# Designing a nanobody against an archaeal cold-shock protein

The target is a cold-shock protein from Archaea: MEGTVKWFNRRKGYGFLAGDDGNEYFVHHSAVQGDAFLNENDKVTFEPVQDDRGRKAQNVVKADGQGQEQEQEEEQKEE

The starting nanobody, numbered sequentially rather than by an antibody scheme: EVQLQASGGGLVQAGGSLRLSCAASGSIDSSWATAWYRQSPGKERELVAKSVRGKTTYADSVKGRFTISNDAAKNTVDLQMNSLKPEDTAVYYCNAIDLVYYFLGNDEYGVWGQGTQVTVSS

This is the structural model for those sequences.
């Protein structure tokens, strides 16, 4: 699922995502892949989970950074 | 340290109403999940109502009759109980837990108030 970071509290290690389904998802920093830090308005992909406590995000990955890094590496090789 | 104190219980006739209030000694805001539980003699404590990030959930036996609400100005968690039945007779307990512990399943960090007795006579 795709979504956007609503807010993230770095001291407490948690925040909430707005999923593209219109729902809010709890995110704990331990669910974020690659030791990335979440910032307000970051675009992410994640696995939605729902249980008796509510909606949670797992396997959270920032969507935008990896594509740009790959393009920069290809450009450097052509030079 | 957060401490909870429940009040508002008492004796009421069937069909009547009561409003329970749970006062907190520390600030309880939108970063906390709040709930009311009840326990009748010889039974296990059961969830009555909970509120998490503005979403409310009720036990089937109380839907349409009970309403949980938070009052940030008074720092209380309230339970409005209408159309009371003898089956609602129990000790009512309030509970609060920080959202991070709630979503991670660490219920041991939750805070419990002392109970308030509700008795519904026929």
């Amino acid at each position: 699922m795709e979504g956007t970071v609503k807010w993230f509290n770095r001291r407490k290690g948690y925040g909430f995502l707005a999923g593209d389904d219109g729902n809010e998802y709890f995110v704990h920093h331990s669910a974020v892949q690659g030791d990335a830090f979440l910032n307000e308005n970051d675009k992410v992909t994640f696995e939605p989970v729902q249980d008796d406590r509510g909606r949670k995000a797992q396997n959270v990955v920032k969507a935008d950074g990896q594509g740009q890094e790959q393009e920069q590496e290809e450009e450097q090789k052509e030079e | 340290e957060v401490q909870l104190q429940a009040s508002g219980g008492g004796l009421v006739q069937a069909g009547g109403s009561l409003r329970l209030s749970c006062a907190a000694s520390g600030s309880i805001d939108s970063s906390w999940a709040t709930a009311w539980y009840r326990q009748s003699p010889g039974k296990e404590r059961e969830l009555v109502a909970k509120s998490v990030r503005g979403k409310t959930t009720y036990a089937d036996s109380v839907k349409g009759r009970f309403t949980i609400s938070n009052d940030a100005a008074k720092n209380t968690v309230d339970l409005q109980m209408n159309s009371l039945k003898p089956e609602d007779t129990a000790v009512y307990y309030c509970n609060a837990i920080d959202l991070v512990y709630y979503f991670l399943g660490n219920d041991e960090y939750g805070v419990w108030g002392q109970g308030t007795q509700v008795t519904v006579s026929s």

Every structure here is a computed model, and every verdict on binding is a prediction drawn from it, not a measurement.

1. What does D98E+V100A+N106L+G110A do to the starting nanobody, our first baseline? All four positions lie in its CDR3 loop. D98 forms a salt bridge with target K12, V100 rests against target Y14, and the others make no lasting contact. Result: The mutant ranks about level, and the baseline stays. E98 loses the bridge, A100 still meets Y14, and L106 grazes target R53. Elsewhere, binder S31 gains a hydrogen bond to K12 while binder Y102 loses one to the target backbone, so gains and losses may cancel.

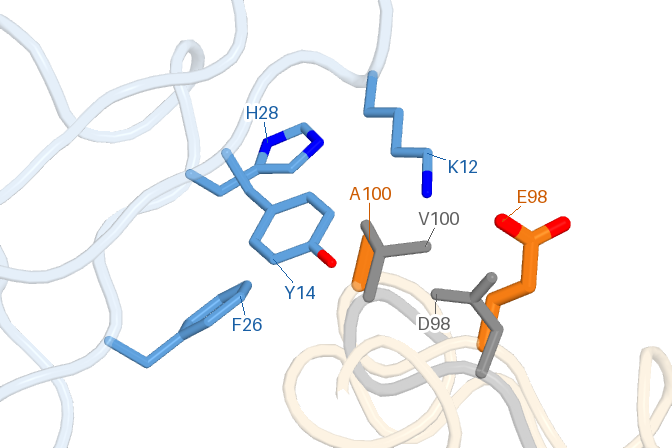
V100A and D98E beside target K12, Y14, F26 and H28, with old side chains gray, new ones orange and target residues blue. Each close-up shows one of several predicted models, with close polar atoms joined by dashes; the text follows the consensus of the predictions, so the two can differ.

2. How does V100T+Y102K+F103W+G105Y fare? In CDR3, V100 touches target Y14, Y102 lies against target R53 and hydrogen-bonds to it, and G105 brushes that arginine. F103 nestles among target F16, F26, R53, G54 and K56. Result: It ranks far lower and is dropped. The model cannot place the nanobody reliably, so there are no new contacts to show which mutation matters.

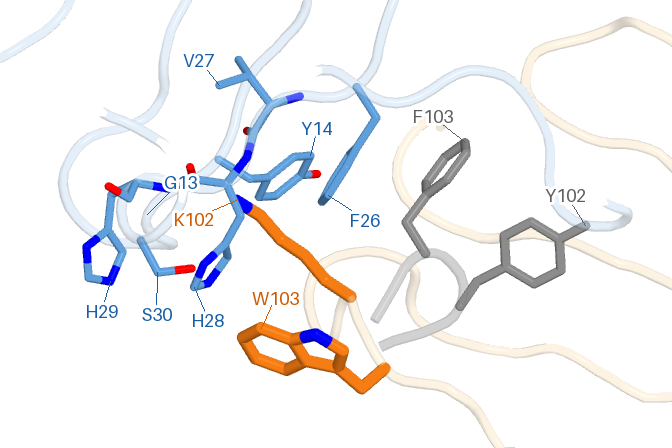
F103W and Y102K overlaid on the baseline pose, with target Y14, F26 and H28.

3. What about S31G+L99V? S31, in CDR1, lightly contacts target K12 and Y14, while L99, in CDR3, leans on target Y14 and F16. Result: The pair is predicted to improve binding and joins the baseline. G31 has no stable contact, and V99 keeps only Y14. Smaller side chains might let the loops settle more comfortably, but the contacts do not explain the gain.

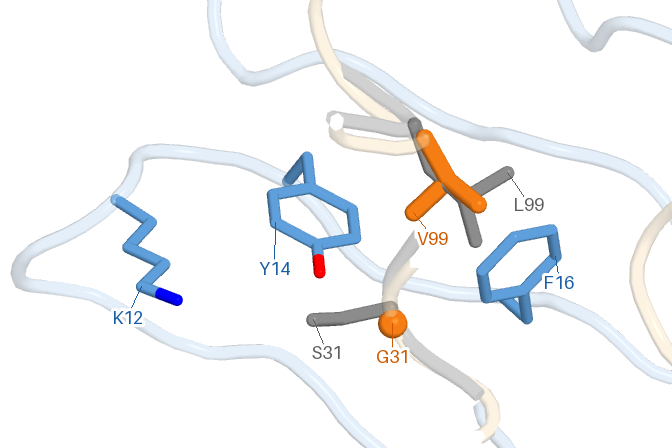
L99V and S31G with target K12, Y14 and F16.

4. What happens with F103H+D107P? F103 sits against target F16, F26, G54 and K56, with a backbone hydrogen bond to K56. D107, further along CDR3, forms a salt bridge with target R53. Result: By the model, this mutant is much less likely to bind, and its placement is uncertain. Histidine may be too polar for the aromatic patch, and proline cannot form a salt bridge, but the effects are not separated.

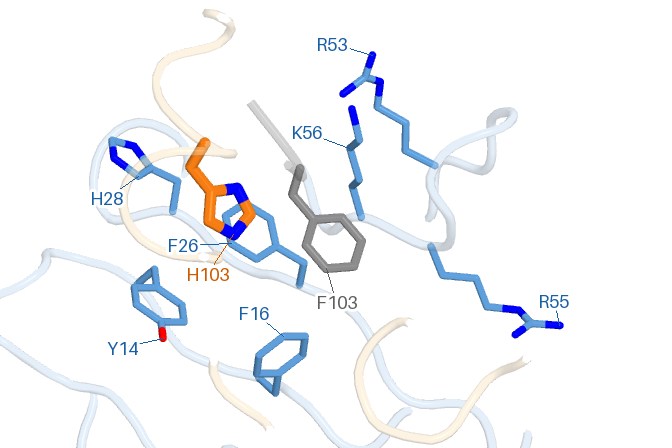
F103H overlaid on the baseline pose, among target F16, F26 and K56.

5. Where does R53F+Y101K land? The binder has its own R53, in CDR2, which lies on target F16 and forms a salt bridge with target E24, despite the like charge of target K6 nearby. Binder Y101 just skims target R53. Result: It lands far below the baseline, with no dependable pose. Losing the charge pair with E24 is one possible cause, and putting a lysine near the target's arginine is another.

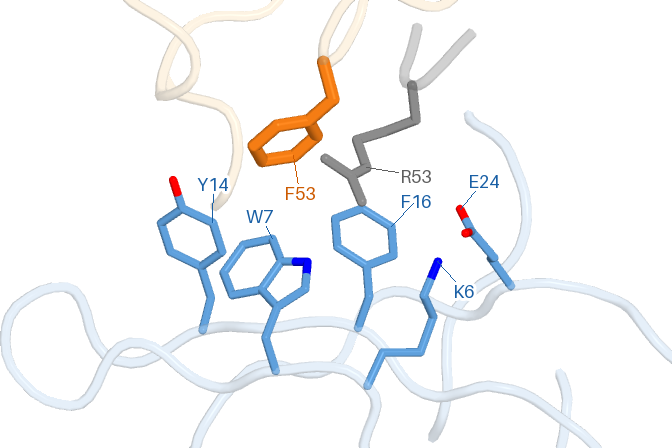
Binder R53F with target K6, W7, F16 and E24.

6. Does R53L+F103Y change the picture? Binder R53 engages target F16 and E24, and F103 covers target F16, F26, G54 and K56. Result: The pair is predicted to impair binding severely. L53 keeps the F16 contact but loses the salt bridge. Y103 occupies much the same patch as before, while binder Y102 loses a hydrogen bond to the target backbone. The missing charge, the added hydroxyl or both could be responsible.

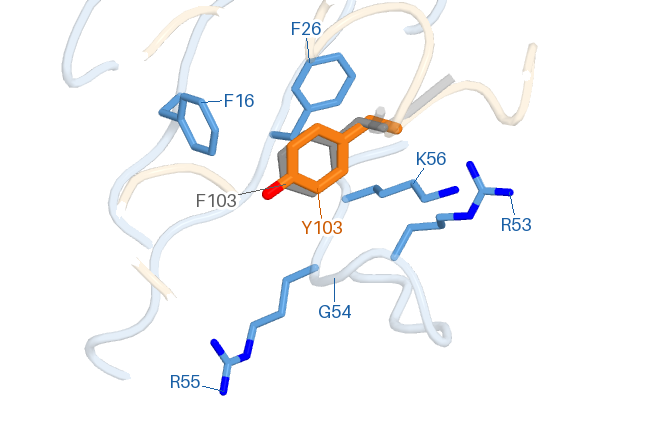
F103Y among target F16, F26, R53 and K56.

7. What comes of Y102T+G105I? Both positions face target R53, Y102 through packing and hydrogen bonds, and G105 through a glancing touch. Result: The mutant ranks much lower, and the model finds no convincing arrangement. Threonine offers the arginine far less surface than a ring does, and isoleucine may hinder a bend that glycine allows.

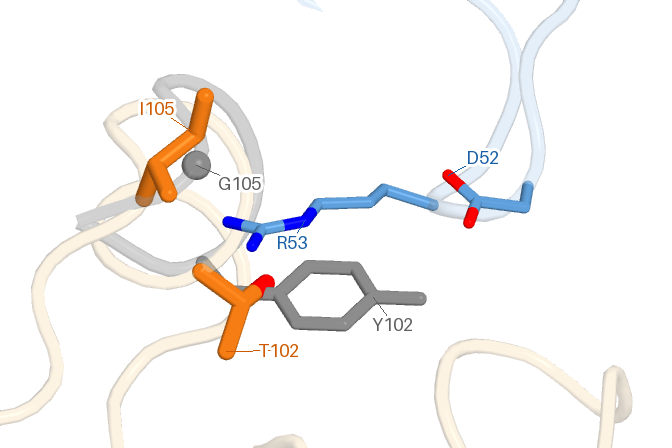
Y102T and G105I beside target D52 and R53.

8. How about R53Y+G105T? Binder R53 pairs with target E24 and touches F16, while G105 sits at the edge of target R53. Result: Predicted binding falls sharply, so the baseline still carries only S31G+L99V. Without a trustworthy pose the cause is a guess, but the mutant gives up both a positive charge and a flexible glycine.

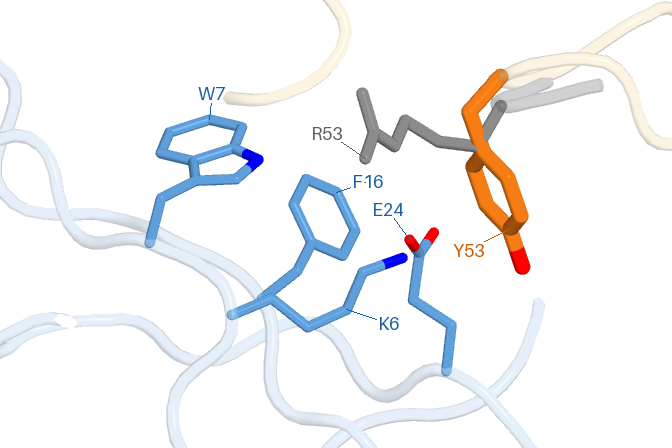
Binder R53Y overlaid on the baseline pose, near target K6, F16 and E24.

9. What is the effect of D98P+V100L? In this baseline, D98 only grazes target K12 and Y14, and V100 rests on Y14. Result: The mutant ranks higher and becomes the baseline. P98 makes no lasting contact, L100 stays on Y14, and binder V99 now reaches target F16. Proline may steady the start of CDR3 while leucine offers more nonpolar surface, though neither can be credited alone.

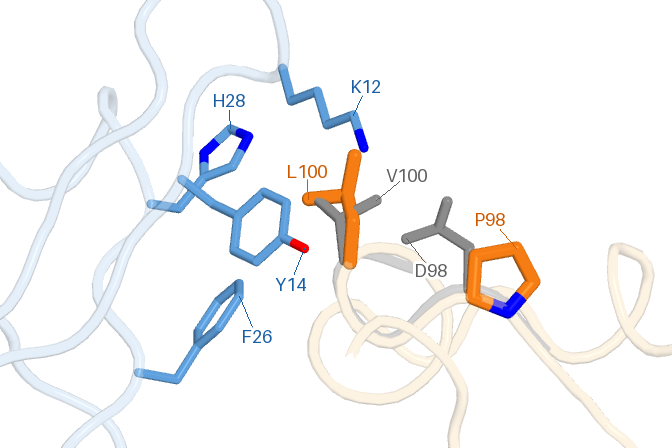
V100L and D98P with target K12, Y14, F26 and H28.

10. How does Y102T+F103L compare? Y102 holds target R53, and F103 fills the neighboring patch around target F16, F26 and K56. Result: The model rates binding as far less likely and settles on no reliable pose. Both rings go at once, which suggests that at least one supplies a shape that the smaller replacements cannot match.

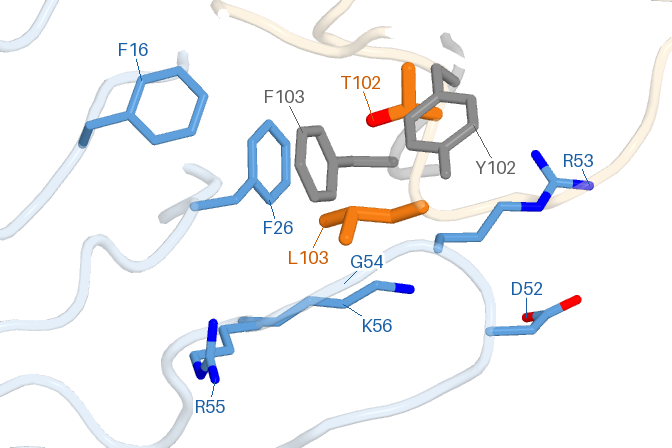
F103L and Y102T overlaid on the baseline pose, with target F16, F26 and R53.

11. What does L100W+Y102Q bring? L100 contacts target Y14, and Y102 lies along target R53, held by hydrogen bonds. Result: It brings a large drop in rank, and the complex cannot be modeled with confidence. Tryptophan may be too bulky at 100, or glutamine may be a poor substitute for the ring at 102.

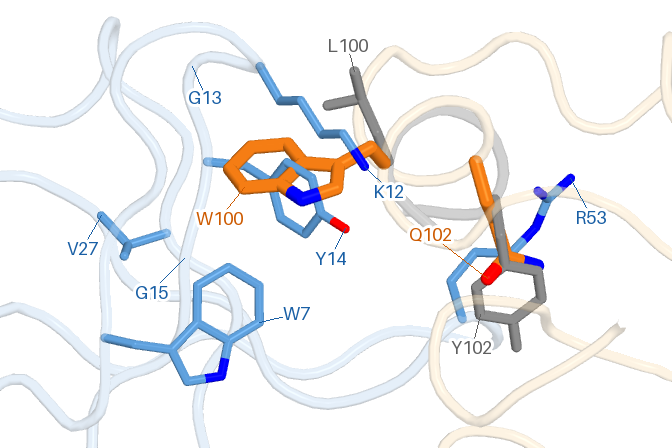
L100W and Y102Q overlaid on the baseline pose, with target W7, Y14 and R53.

12. What if the mutations are L100D+G105Q? L100 sits against target Y14, while G105 has only a faint contact with target R53. Result: Together they are predicted to impair binding greatly. Yet D100 touches target Y14 and F26, and Q105 presses against target R53 and hydrogen-bonds to D51. The added contacts do not explain the loss, which may reflect the cost of burying a charge beside aromatic rings or of replacing glycine.

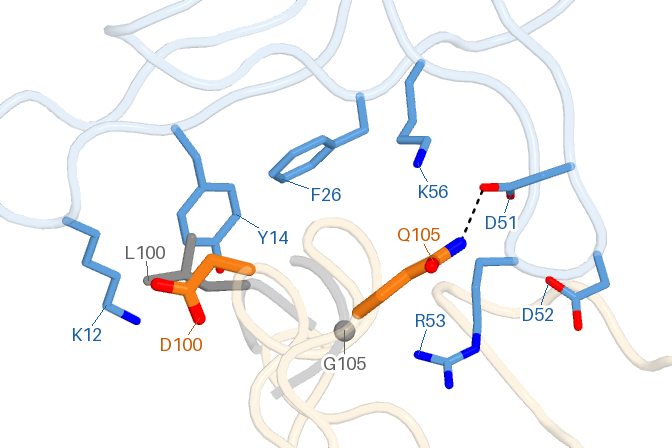
L100D and G105Q with target Y14, F26, D51 and R53.

13. Where does L100V+Y102Q rank? It returns the residue on target Y14 to valine and replaces the tyrosine that lies against target R53. Result: It ranks far lower. V100 touches target Y14 and F26, and Q102 keeps the hydrogen bonds to target R53 but loses the packing. Since valine serves in earlier baselines, the missing ring is the likelier cause, and hydrogen bonds alone seem insufficient here.

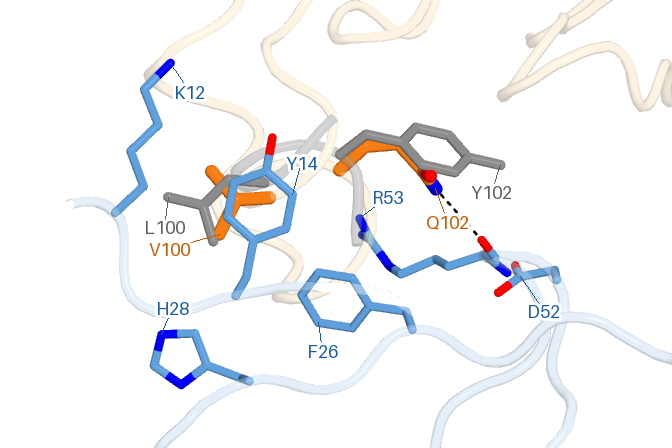
L100V and Y102Q with target Y14, F26, D52 and R53.

14. How does the model treat R53Y+F103Q? Both binder residues contact target F16, with R53 also bridging to E24 and F103 extending to F26 and K56. Result: It finds the mutant much less likely to bind and gives it no firm position. Plausibly, tyrosine cannot replace the charge, and polar glutamine is ill suited to a patch of phenylalanines.

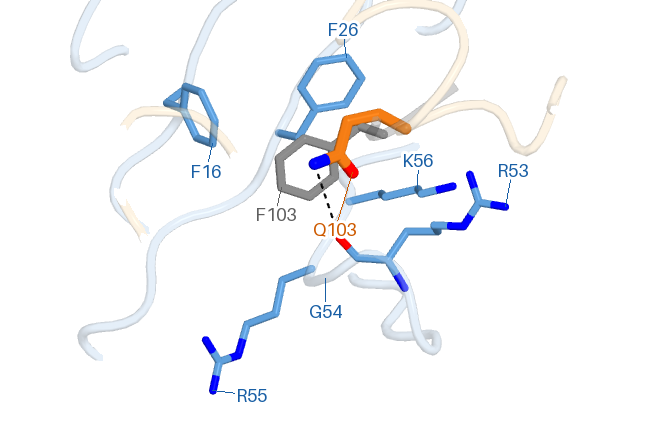
F103Q among target F16, F26, R53 and K56.

15. What follows from R53G+F103Y? Binder R53 reaches target E24 and F16, and F103 lies among target F16, F26, R53, G54 and K56. Result: The mutant falls far down the ranking. G53 loses its hold on the target, and Y103 keeps F16, F26 and K56 but not the other two. Binder L100 picks up target H28, which apparently cannot offset those losses.

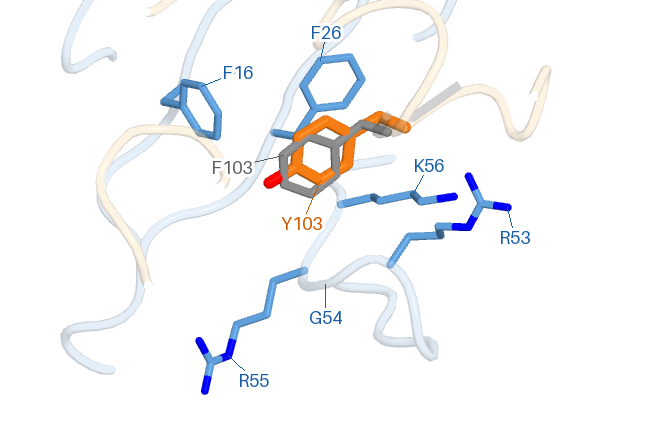
F103Y with target F16, F26, G54 and K56.

16. How does V99T+L100D+F103Y+D107T turn out? V99 touches target F16, L100 touches Y14, F103 occupies the F16 and F26 patch, and D107 pairs with target R53. Result: Binding is predicted to be much weaker, leaving mutant 9 as the baseline. T99 shifts to Y14, D100 meets Y14 and F26, and Y103 retains the old contacts, but T107 only brushes the arginine. The lost salt bridge and the more polar face offered to the target's rings are both plausible causes.

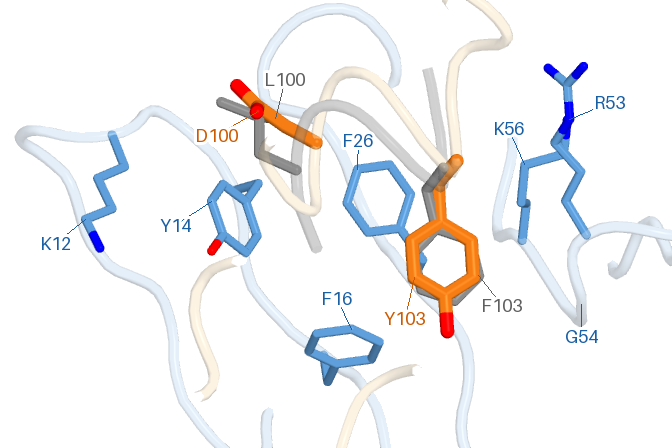
F103Y and L100D with target Y14, F16, F26 and K56.

17. What does G31S+K50R+Y101Q+Y102W do? G31 has no stable contact, and K50, in CDR2, hydrogen-bonds to the backbone of target D52. Y101 skims target R53, which Y102 holds through packing and hydrogen bonds. Result: The set is predicted to improve binding and is kept. S31 grazes target Y14, R50 and Q101 make no lasting contact, and W102 preserves the tyrosine's interactions. Its broader ring may cover the arginine better, but no mutant isolates that change.

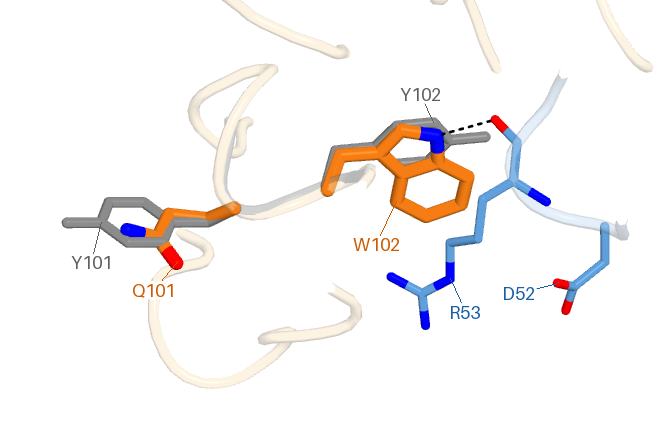
Y102W and Y101Q beside target D52 and R53.

Mutant 17 is the best design overall, ranking far above the start with a confidently modeled interface. Position 31 is back to serine, so the net change is K50R+D98P+L99V+V100L+Y101Q+Y102W.

Its sequence is: EVQLQASGGGLVQAGGSLRLSCAASGSIDSSWATAWYRQSPGKERELVARSVRGKTTYADSVKGRFTISNDAAKNTVDLQMNSLKPEDTAVYYCNAIPVLQWFLGNDEYGVWGQGTQVTVSS

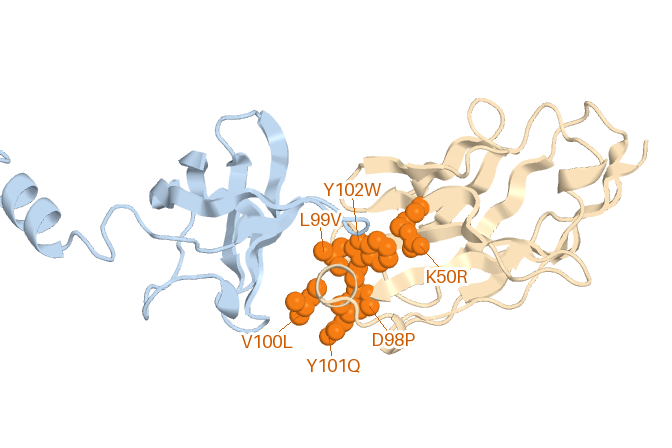
The final complex, with the target pale blue, the binder pale orange and side chains that differ from the start as orange spheres.

So what does this target want? The predictions favor a nonpolar CDR3 face over its aromatic strands: binder V99 on target F16, L100 on Y14 and F26, and F103 on F16 and F26, with a backbone hydrogen bond to K56. Binder L104 rests on target H28, though no mutant tests it. Proline suits position 98, at least alongside L100, and the original salt bridge there appears dispensable.

Around that core, the predictions favor holding the target's R53 with both an aromatic ring at 102, tyrosine or tryptophan, and an aspartate at 107. They also favor keeping the binder's own R53, which combines contact with target F16 and a salt bridge to E24.

The changes to avoid are replacing binder R53, F103, G105 or D107, removing the ring at 102, and putting aspartate at 100. Every mutant that does any of these ranks far lower, even when it gains contacts. Each also carries other mutations, so these warnings rest on recurring patterns in the predictions and not on single changes.